# Designing an antibody Fv against a Paenibacillus phage ABA sandwich domain-containing protein

The target, a phage ABA sandwich domain-containing protein from Paenibacillus: MVKDMTDQQLNRWLAEYMGYTISEYKNKWGWLMCPNGDNVHESLFPLDELWGFVPDYCTDPAASLEVQAAAVAENYEEYVYNLNGVIYKEYECMTFKVISAMLTATPRQRAEAAYMTLSIRE

The starting Fv, numbered sequentially along each chain: VH: EVKLVESGGGLVKLGGSLKLSCAASGFTISDNIMSWVRQTPEKRLELVAAISPSGGDIYYPDTVKGLFTISRDNAKNTLYLQMSRLKSEDTALYYCTRLRIDLKIRKIELYWGQGTSVTVSS VL: DIVLTQSTSSLSASLGDRVTITCRASQDVLNVLSWYQQRPDGTVKLLIYYASRLESGVPSRFSGSGSGTDYSLTITNLEQEDIATYFCQQTLTALQMTFGGGTKLEIK

Modelled complex:
């Protein structure tokens, strides 16, 4: 269940989907790499620490909109359906009140809906 | 305001033990690499322990491995250094340090406390 | 471990002088090298990070240069408050950072 994922688990999955990767240096150290191939940071860290540098899709509004855009581009009907379900316990009719709630969704809500949309594609 | 306040230093006999504390404020210690750095009477700076943000990666130089233990209490935002079987060469001013990496401006900065003095006597 | 060597441990200069302090690394540190000032009272202040970037609030008479294994700190127009000990520090290996031996600057 996505609601049981920690922010760290959700951020990592979304970042991997968005194209973040690890570049290893001497098998114990590395850099987190942006999708464009640039280093996220200059210093080397132990490999298990690197995913702490990914965007915070769960709390940063700008980052959450990036994964929303990716999910909408993949399947806008599924994203809207999932966001409705994240905001409400069950799917609500698409009234102006419901649409307004989607426009003001929290970063965590956007990230959860994006995960639900992107993770079920095969 | 970022503050690091060390305590627990003092005079200790050869072979004795001592536990240093570092009370941190203005930031969360588990978001940072936290370290103990000592300055010897010869004015040399040396890292004696470091702990990763996750707490899963800990480093000790060979000179203190098996003798010093770094730990932290995230609820108290406090870093510790347990020192055992102290030798005369462990006499130094011990600093608590925070390594901050600002990803937005790509800046790396080490913040220092005031230091706590440890004197090992025979 | 990456060893940093500051070949000059003590340096005397006159007010208004230009001084250069060097730091040699045992291996390439990919410019992840900083310069710190330790005043006589023990307080430590960042001057330069990433080899050549000046920290906010640090006078422009401080500058850093170098790459690979060879780095330097230059102070121009030396002032009384520049009496301090200067350390280079590498954080390429963030969990295993190391320091140079320091260079103590005194006024003649």
């Amino acid at each position: 269940m996505v609601k049981d994922m920690t922010d760290q688990q959700l951020n990592r999955w979304l970042a991997e989907y968005m194209g973040y990767t690890i570049s290893e240096y001497k098998n114990k150290w590395g850099w987190l790499m942006c999708p464009n191939g640039d280093n996220v940071h200059e210093s080397l860290f132990p490999l298990d620490e690197l995913w702490g540098f990914v965007p915070d899709y769960c709390t940063d509004p700008a980052a959450s909109l990036e994964v929303q855009a990716a999910a909408v581009a993949e399947n806008y009907e599924e994203y809207v359906y999932n966001l409705n379900g994240v905001i409400y316990k069950e799917y609500e009719c698409m009234t102006f009140k419901v649409i307004s709630a989607m426009l003001t969704a929290t970063p965590r809500q956007r990230a959860e809906a994006a995960y639900m949309t992107l993770s079920i594609r095969e | 305001e970022v503050k690091l306040v060390e305590s627990g230093g003092g005079l200790v006999k050869l072979g004795g033990s001592l536990k240093l504390s570092c009370a941190a404020s203005g930031f969360t210690i588990s978001d940072n690499i936290m370290s103990w750095v000592r300055q010897t009477p010869e004015k040399r700076l040396e890292l004696v322990a470091a702990i990763s943000p996750s707490g899963g990666d800990i480093y000790y130089p060979d000179t203190v491995k098996g003798l010093f233990t770094i730990s932290r209490d995230n609820a108290k935002n406090t870093l510790y250094l347990q020192m055992s079987r102290l030798k005369s060469e462990d006499t130094a001013l011990y600093y608590c340090t925070r390594l901050r990496i600002d990803l937005k401006i790509r800046k790396i900065e080490l913040y220092w406390g005031q230091g706590t003095s440890v004197t090992v006597s025979s | 471990d990456i060893v940093l060597t500051q070949s000059t441990s003590s340096l005397s200069a006159s007010l208004g002088d230009r001084v250069t302090i060097t730091c040699r690394a045992s291996q390439d540190v990919l410019n992840v090298l900083s310069w710190y000032q330790q005043r006589p009272d023990g307080t430590v202040k960042l001057l330069i990070y990433y080899a050549s970037r000046l920290e906010s609030g640090v006078p422009s008479r401080f500058s850093g240069s170098g790459s690979g294994t060879d780095y330097s700190l230059t102070i121009t127009n030396l002032e009384q408050e520049d009496i301090a000990t200067y350390f280079c520090q590498q954080t390429l290996t963030a969990l295993q950072m190391t320091f140079g031996g320091g260079t103590k600057l005194e006024i003649k």

Every structure and every shift in binding described here is a computed prediction, unchecked by experiment.

## The light chain and heavy CDR-H3

What happens when light Y50F takes the hydroxyl off a tyrosine in CDR-L2? The calculation is indifferent, and the starting design remains the incumbent. Phe50 rests against target Glu42 just as Tyr50 does, so the hydroxyl appears dispensable.

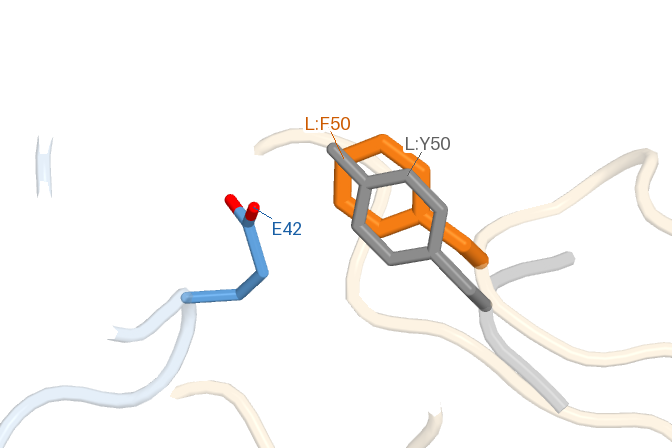
Light Y50F beside target Glu42, with the old side chain gray, the new one orange and the target's residues blue. These views use one predicted model apiece and draw its polar contacts as dashes; the text follows the consensus of the predictions, so the two can differ.

How does light V32L, a slightly longer side chain in CDR-L1, compare? It is disfavored by the calculation. Leu32 keeps valine's contact with target Glu42, but light Tyr50 loses its own. The extra length may crowd a spot that the two residues share.

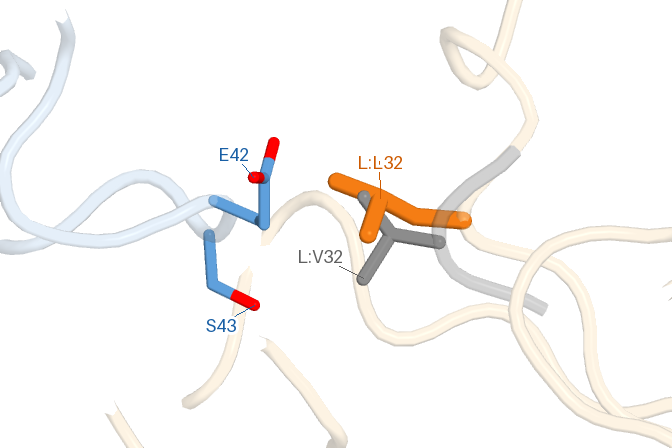
Light V32L with target Glu42 and Ser43.

What about a tryptophan in each CDR3, heavy I101W/light A94W? The pair is expected to hurt badly. In the incumbent, both positions touch target Phe45, and the Ala94 backbone hydrogen-bonds to that of target Leu44. The variant yields no reliable bound structure. Crowding is plausible, but neither substitution can be blamed individually.

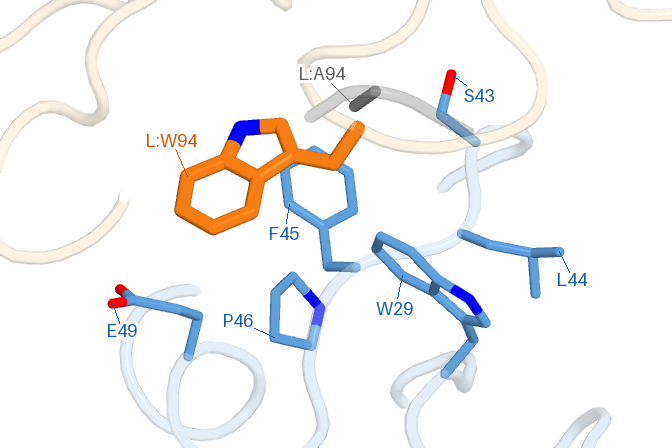
Light A94W among target Trp29, Ser43, Leu44, Phe45, Pro46 and Glu49.

And light A94I on its own? The calculation disfavors it. Ile94 keeps the Leu44 backbone bond and the Phe45 contact, and it also reaches target Ser43, while heavy Ser54 loses a backbone hydrogen bond to target Glu49. A branched side chain may be awkward where the two backbones run so close.

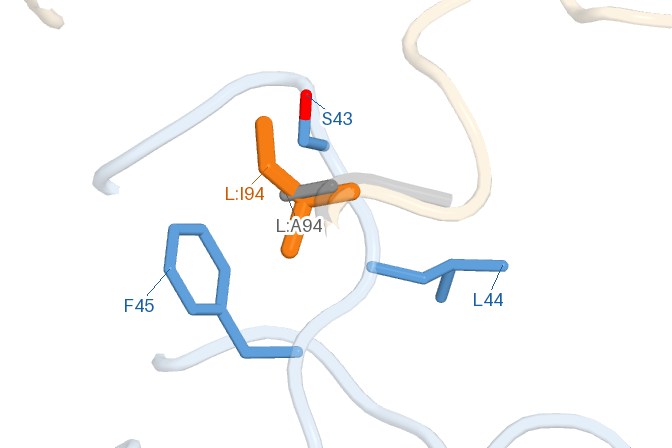
Light A94I with target Ser43, Leu44 and Phe45.

## Heavy CDR-H2, CDR-H3 and light CDR-L3

Where does heavy D57Y/light L92S leave the design? Predicted binding stays about level. In CDR-H2, Asp57 touches target Pro46 and carries a negative charge near target Asp48 and Glu49. Tyr57 removes that charge and lies against target Trp29, Pro46 and Glu49. Light Ser92 keeps the backbone bond to target Leu44 but gives up leucine's packing there, while light Leu30 picks up Leu44 and target Tyr25. Gains and losses may cancel, though this round cannot separate them.

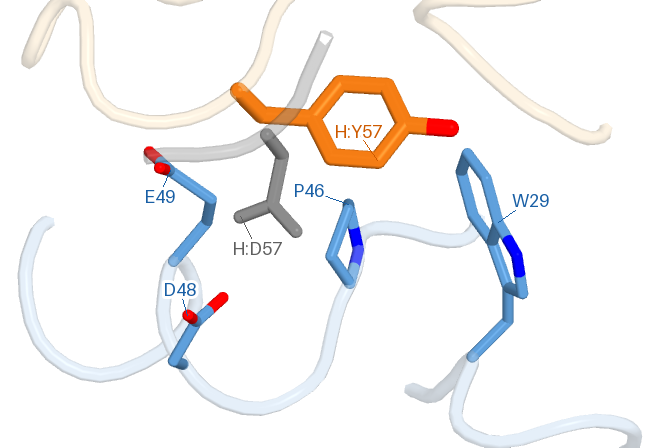
Heavy D57Y with target Trp29, Pro46, Asp48 and Glu49.

What does an acid do in CDR-H3, as heavy I108E? It makes little difference to the calculation. Ile108 only grazes target Ser43, whereas Glu108 hydrogen-bonds to its side chain and backbone. Meanwhile heavy Arg106 trades its bond to the backbone of target Val40 for packing on target Asn39, which may offset the gain.

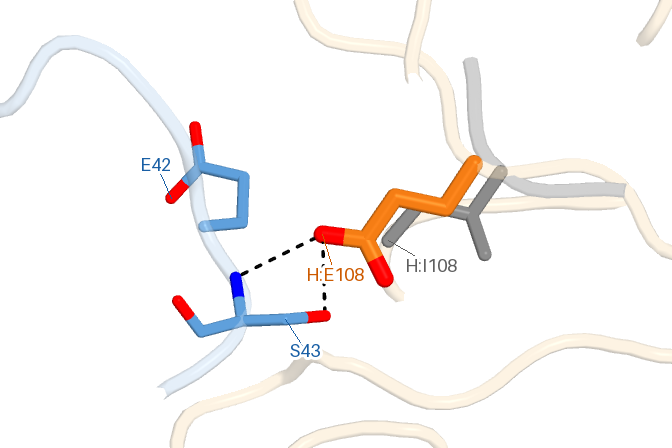
Heavy I108E with target Glu42 and Ser43.

Suppose heavy D57L replaces the CDR-H2 acid with a hydrocarbon of similar shape: what then? The calculation strongly disfavors it, and no dependable pose emerges. Leucine removes the like charge near target Asp48 and Glu49, so charge relief alone is evidently insufficient. This position may need a polar group, which aspartate and tyrosine both offer.

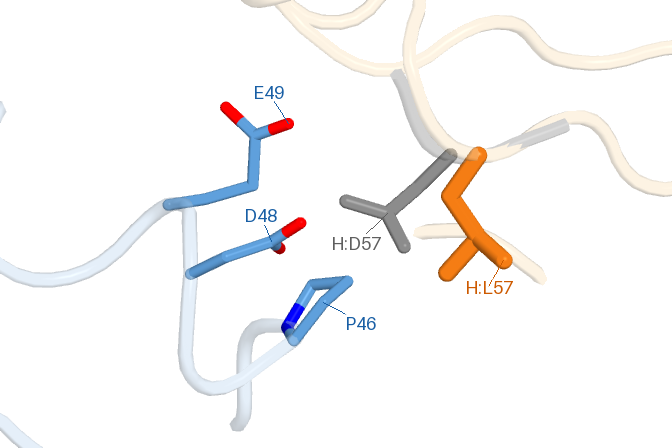
Heavy D57L with target Pro46, Asp48 and Glu49.

How does an uncharged amide fare, in heavy I108Q? It is expected neither to help nor to hurt. Gln108 turns isoleucine's glancing contact with target Ser43 into a hydrogen bond, with no other contacts gained or lost. Polar groups give up bonds to water when they pair, which may be why neither glutamine nor glutamate earns anything here.

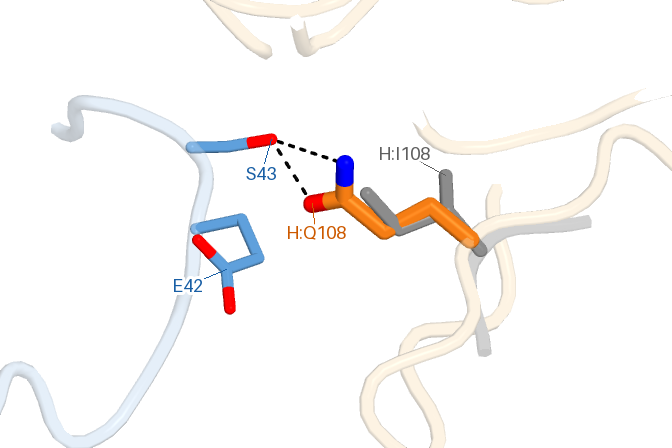
Heavy I108Q with target Glu42 and Ser43.

What of glutamine in CDR-L3, as light T91Q? This substitution is expected to hurt. The backbone hydrogen bond to target Ser43 survives, but the surroundings shift. Light Gln96 leaves target Trp29 and heavy Arg106 loses its bond to the target Val40 backbone, while light Thr93 gains target Leu44 and Arg106 packs on target Asn39. The longer side chain may be displacing its neighbors.

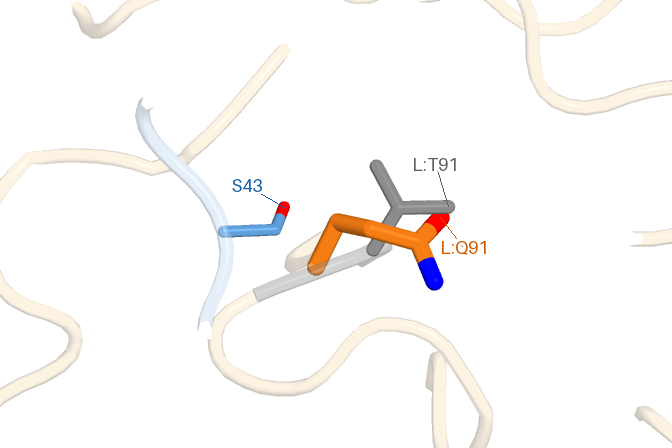
Light T91Q with target Ser43.

What comes of heavy S54R/light A94S? The calculation sees roughly a tie. Heavy Ser54 hydrogen-bonds to target Glu49 through side chain and backbone, whereas Arg54 merely brushes Glu49 and target Gln8, forming no salt bridge. Light Ser94 keeps alanine's contacts and adds a hydrogen bond to the target Leu44 backbone. One change may be compensating for the other.

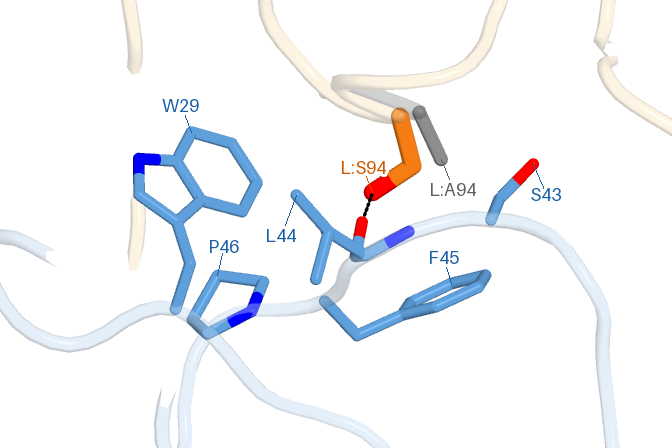
Light A94S with target Trp29, Ser43, Leu44, Phe45 and Pro46.

## Light CDR-L1 and CDR-L2

What does a positive charge bring, through light Y50R? Expected binding is essentially unchanged. Tyr50 packs against target Glu42, and Arg50 hardly reaches it. That acid already pairs with heavy Arg106. Since phenylalanine is also neutral in effect, position 50 seems to contribute little.

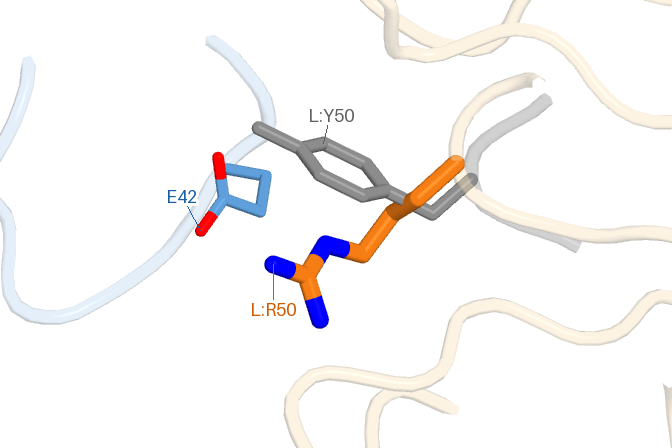
Light Y50R with target Glu42.

How is an aromatic ring received in light V32Y? It is heavily disfavored, and the complex can no longer be modelled with confidence. Valine sits against target Glu42, and both larger replacements do worse, suggesting that there is little spare room here.

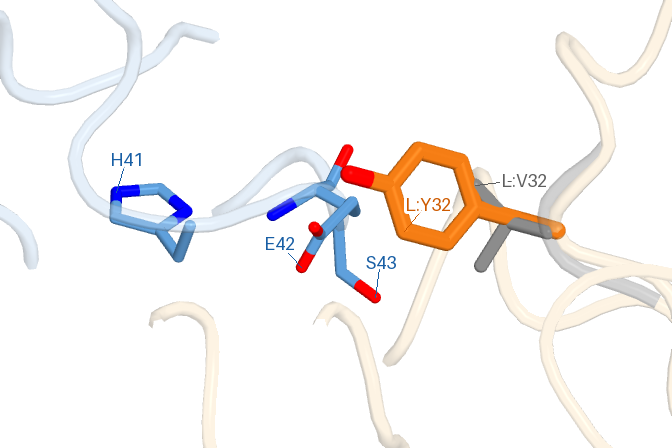
Light V32Y laid onto the earlier design's pose, with target His41, Glu42 and Ser43.

## Heavy CDR-H2 and the neighboring loops

What follows from heavy S52W, which swaps a small side chain for the largest? It is expected to hurt. Like serine, Trp52 touches and hydrogen-bonds to target Glu49, and it adds packing on target Phe45 and Phe53. However, heavy Ser54 loses its hydrogen bonds to Glu49. The added surface apparently does not repay the disturbance to the loop.

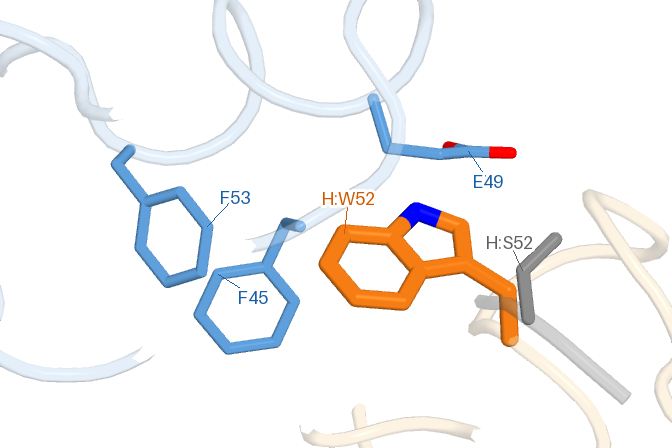
Heavy S52W with target Phe45, Glu49 and Phe53.

Where does threonine stand, in heavy D57T? It is favored by the calculation and becomes the incumbent. Thr57 keeps the contact with target Pro46, sheds the negative charge, and both packs on and hydrogen-bonds to target Glu49. This comes despite lost backbone bonds from heavy Ser54 to Glu49 and from light Ala94 to target Leu44. Set beside leucine and tyrosine, threonine suggests that this site suits a residue that is at once small, polar and uncharged.

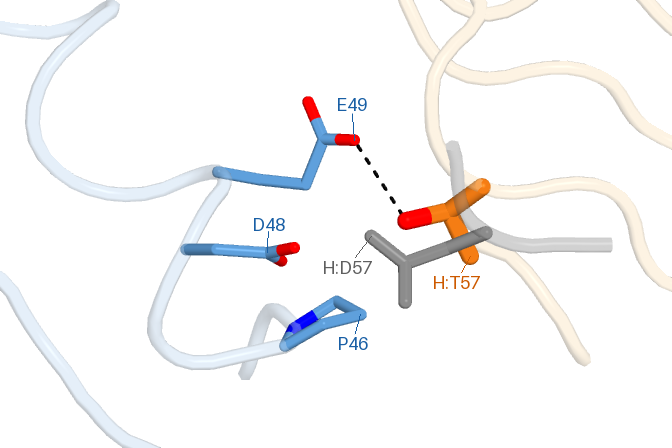
Heavy D57T with target Pro46, Asp48 and Glu49.

With Thr57 in place, what does heavy I33V/light T93I do? The pair is expected to help, and both substitutions are carried forward. In CDR-H1, the shorter Val33 still touches target Phe45. In CDR-L3, Ile93 keeps threonine's contact with target Trp29 and extends to target Leu44, a sensible match of nonpolar surfaces.

Light Gln27 also gains a hydrogen bond to target Tyr25. At target Glu49, heavy Pro53 makes contact and heavy Ser54 recovers its backbone bond, while Thr57 lets go. The benefit cannot be assigned to either substitution alone.

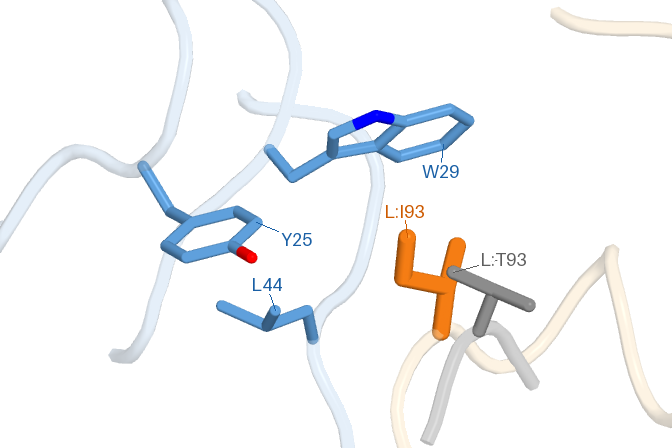
Light T93I with target Tyr25, Trp29 and Leu44.

What happens when heavy P53I removes a proline from CDR-H2? The calculation favors it, making this the new incumbent. Pro53 leans on target Glu49, whereas Ile53 packs against target Phe45 and forms a backbone hydrogen bond to Glu49. Proline has no backbone NH to donate, so the substitution plausibly supplies a donor for the acid as well as a nonpolar partner for the ring. Heavy Ser54 takes over from Ser52 in packing against Glu49.

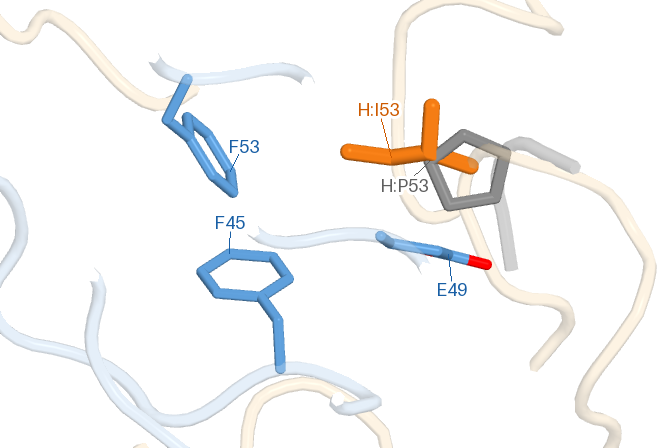
Heavy P53I with target Phe45, Glu49 and Phe53.

And heavy G55W, further along the same loop? It is expected to hurt greatly, so Gly55 stays. Glycine scarcely meets target Glu49, and tryptophan only skims Glu49 and target Asp48. Meanwhile heavy Ile53 loses target Phe45, and the backbones of Ile53 and Ser54 lose their bonds to Glu49. Glycine probably permits a turn that holds those neighbors in position.

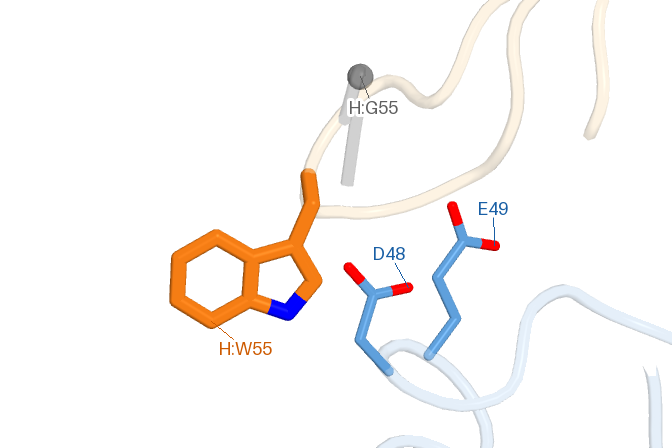
Heavy G55W with target Asp48 and Glu49, the old binder laid onto the new pose.

## What this target wants

The best design carries heavy I33V/P53I/D57T and light T93I. The calculation favors it by a wide margin over the start and models its interface with confidence.

Its sequence: VH: EVKLVESGGGLVKLGGSLKLSCAASGFTISDNVMSWVRQTPEKRLELVAAISISGGTIYYPDTVKGLFTISRDNAKNTLYLQMSRLKSEDTALYYCTRLRIDLKIRKIELYWGQGTSVTVSS VL: DIVLTQSTSSLSASLGDRVTITCRASQDVLNVLSWYQQRPDGTVKLLIYYASRLESGVPSRFSGSGSGTDYSLTITNLEQEDIATYFCQQTLIALQMTFGGGTKLEIK

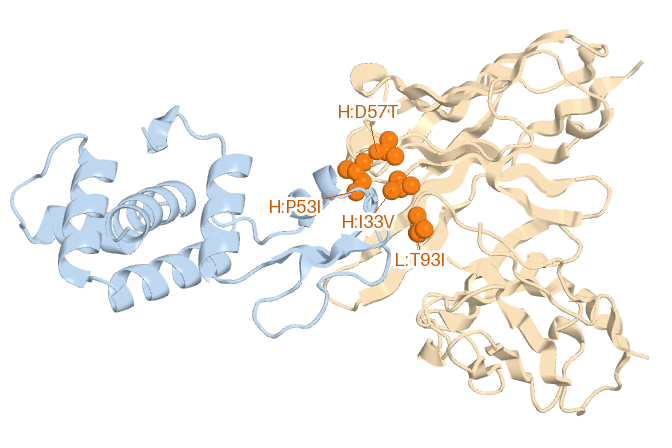
The final complex, with the target pale blue, the binder pale orange and the side chains that differ from the start as orange spheres.

The predictions favor modest nonpolar side chains around the target loop bearing Leu44, Phe45 and Pro46. Heavy Val33, Ile53 and Ile101 join light Ala94 around Phe45. Light Leu92 and Ile93 cover Leu44, while Ile93 and light Leu95 reach target Trp29. Light Thr91, Leu92 and Ala94 hold Ser43 and Leu44 of that loop through backbone hydrogen bonds, and compact residues seem to suit positions 91 and 94.

At target Glu49, the predictions favor a CDR-H2 loop that offers neutral hydrogen-bond donors: heavy Ser52, Ser54 and the Ile53 backbone, with Gly55 preserved. Heavy position 57 does best as the small, polar threonine, which ends up against target Trp29 and Pro46.

At target Glu42, the favored design keeps the salt bridge from heavy Arg106, which also bonds to target Asn39 and Val40, and a small valine at light 32. Heavy Leu103 covers target Val40 and Phe53, and light Gln27 and Leu30 meet target Tyr25 and Trp31, respectively. Light 50 and heavy 108 tolerate the alternatives tried without gaining from them.

The predictions argue against leucine at heavy 57 and against added bulk at light 32, 91 and 94 or heavy 52 and 55. An extra contact is no guarantee of better predicted binding, particularly when it costs the neighboring residues theirs.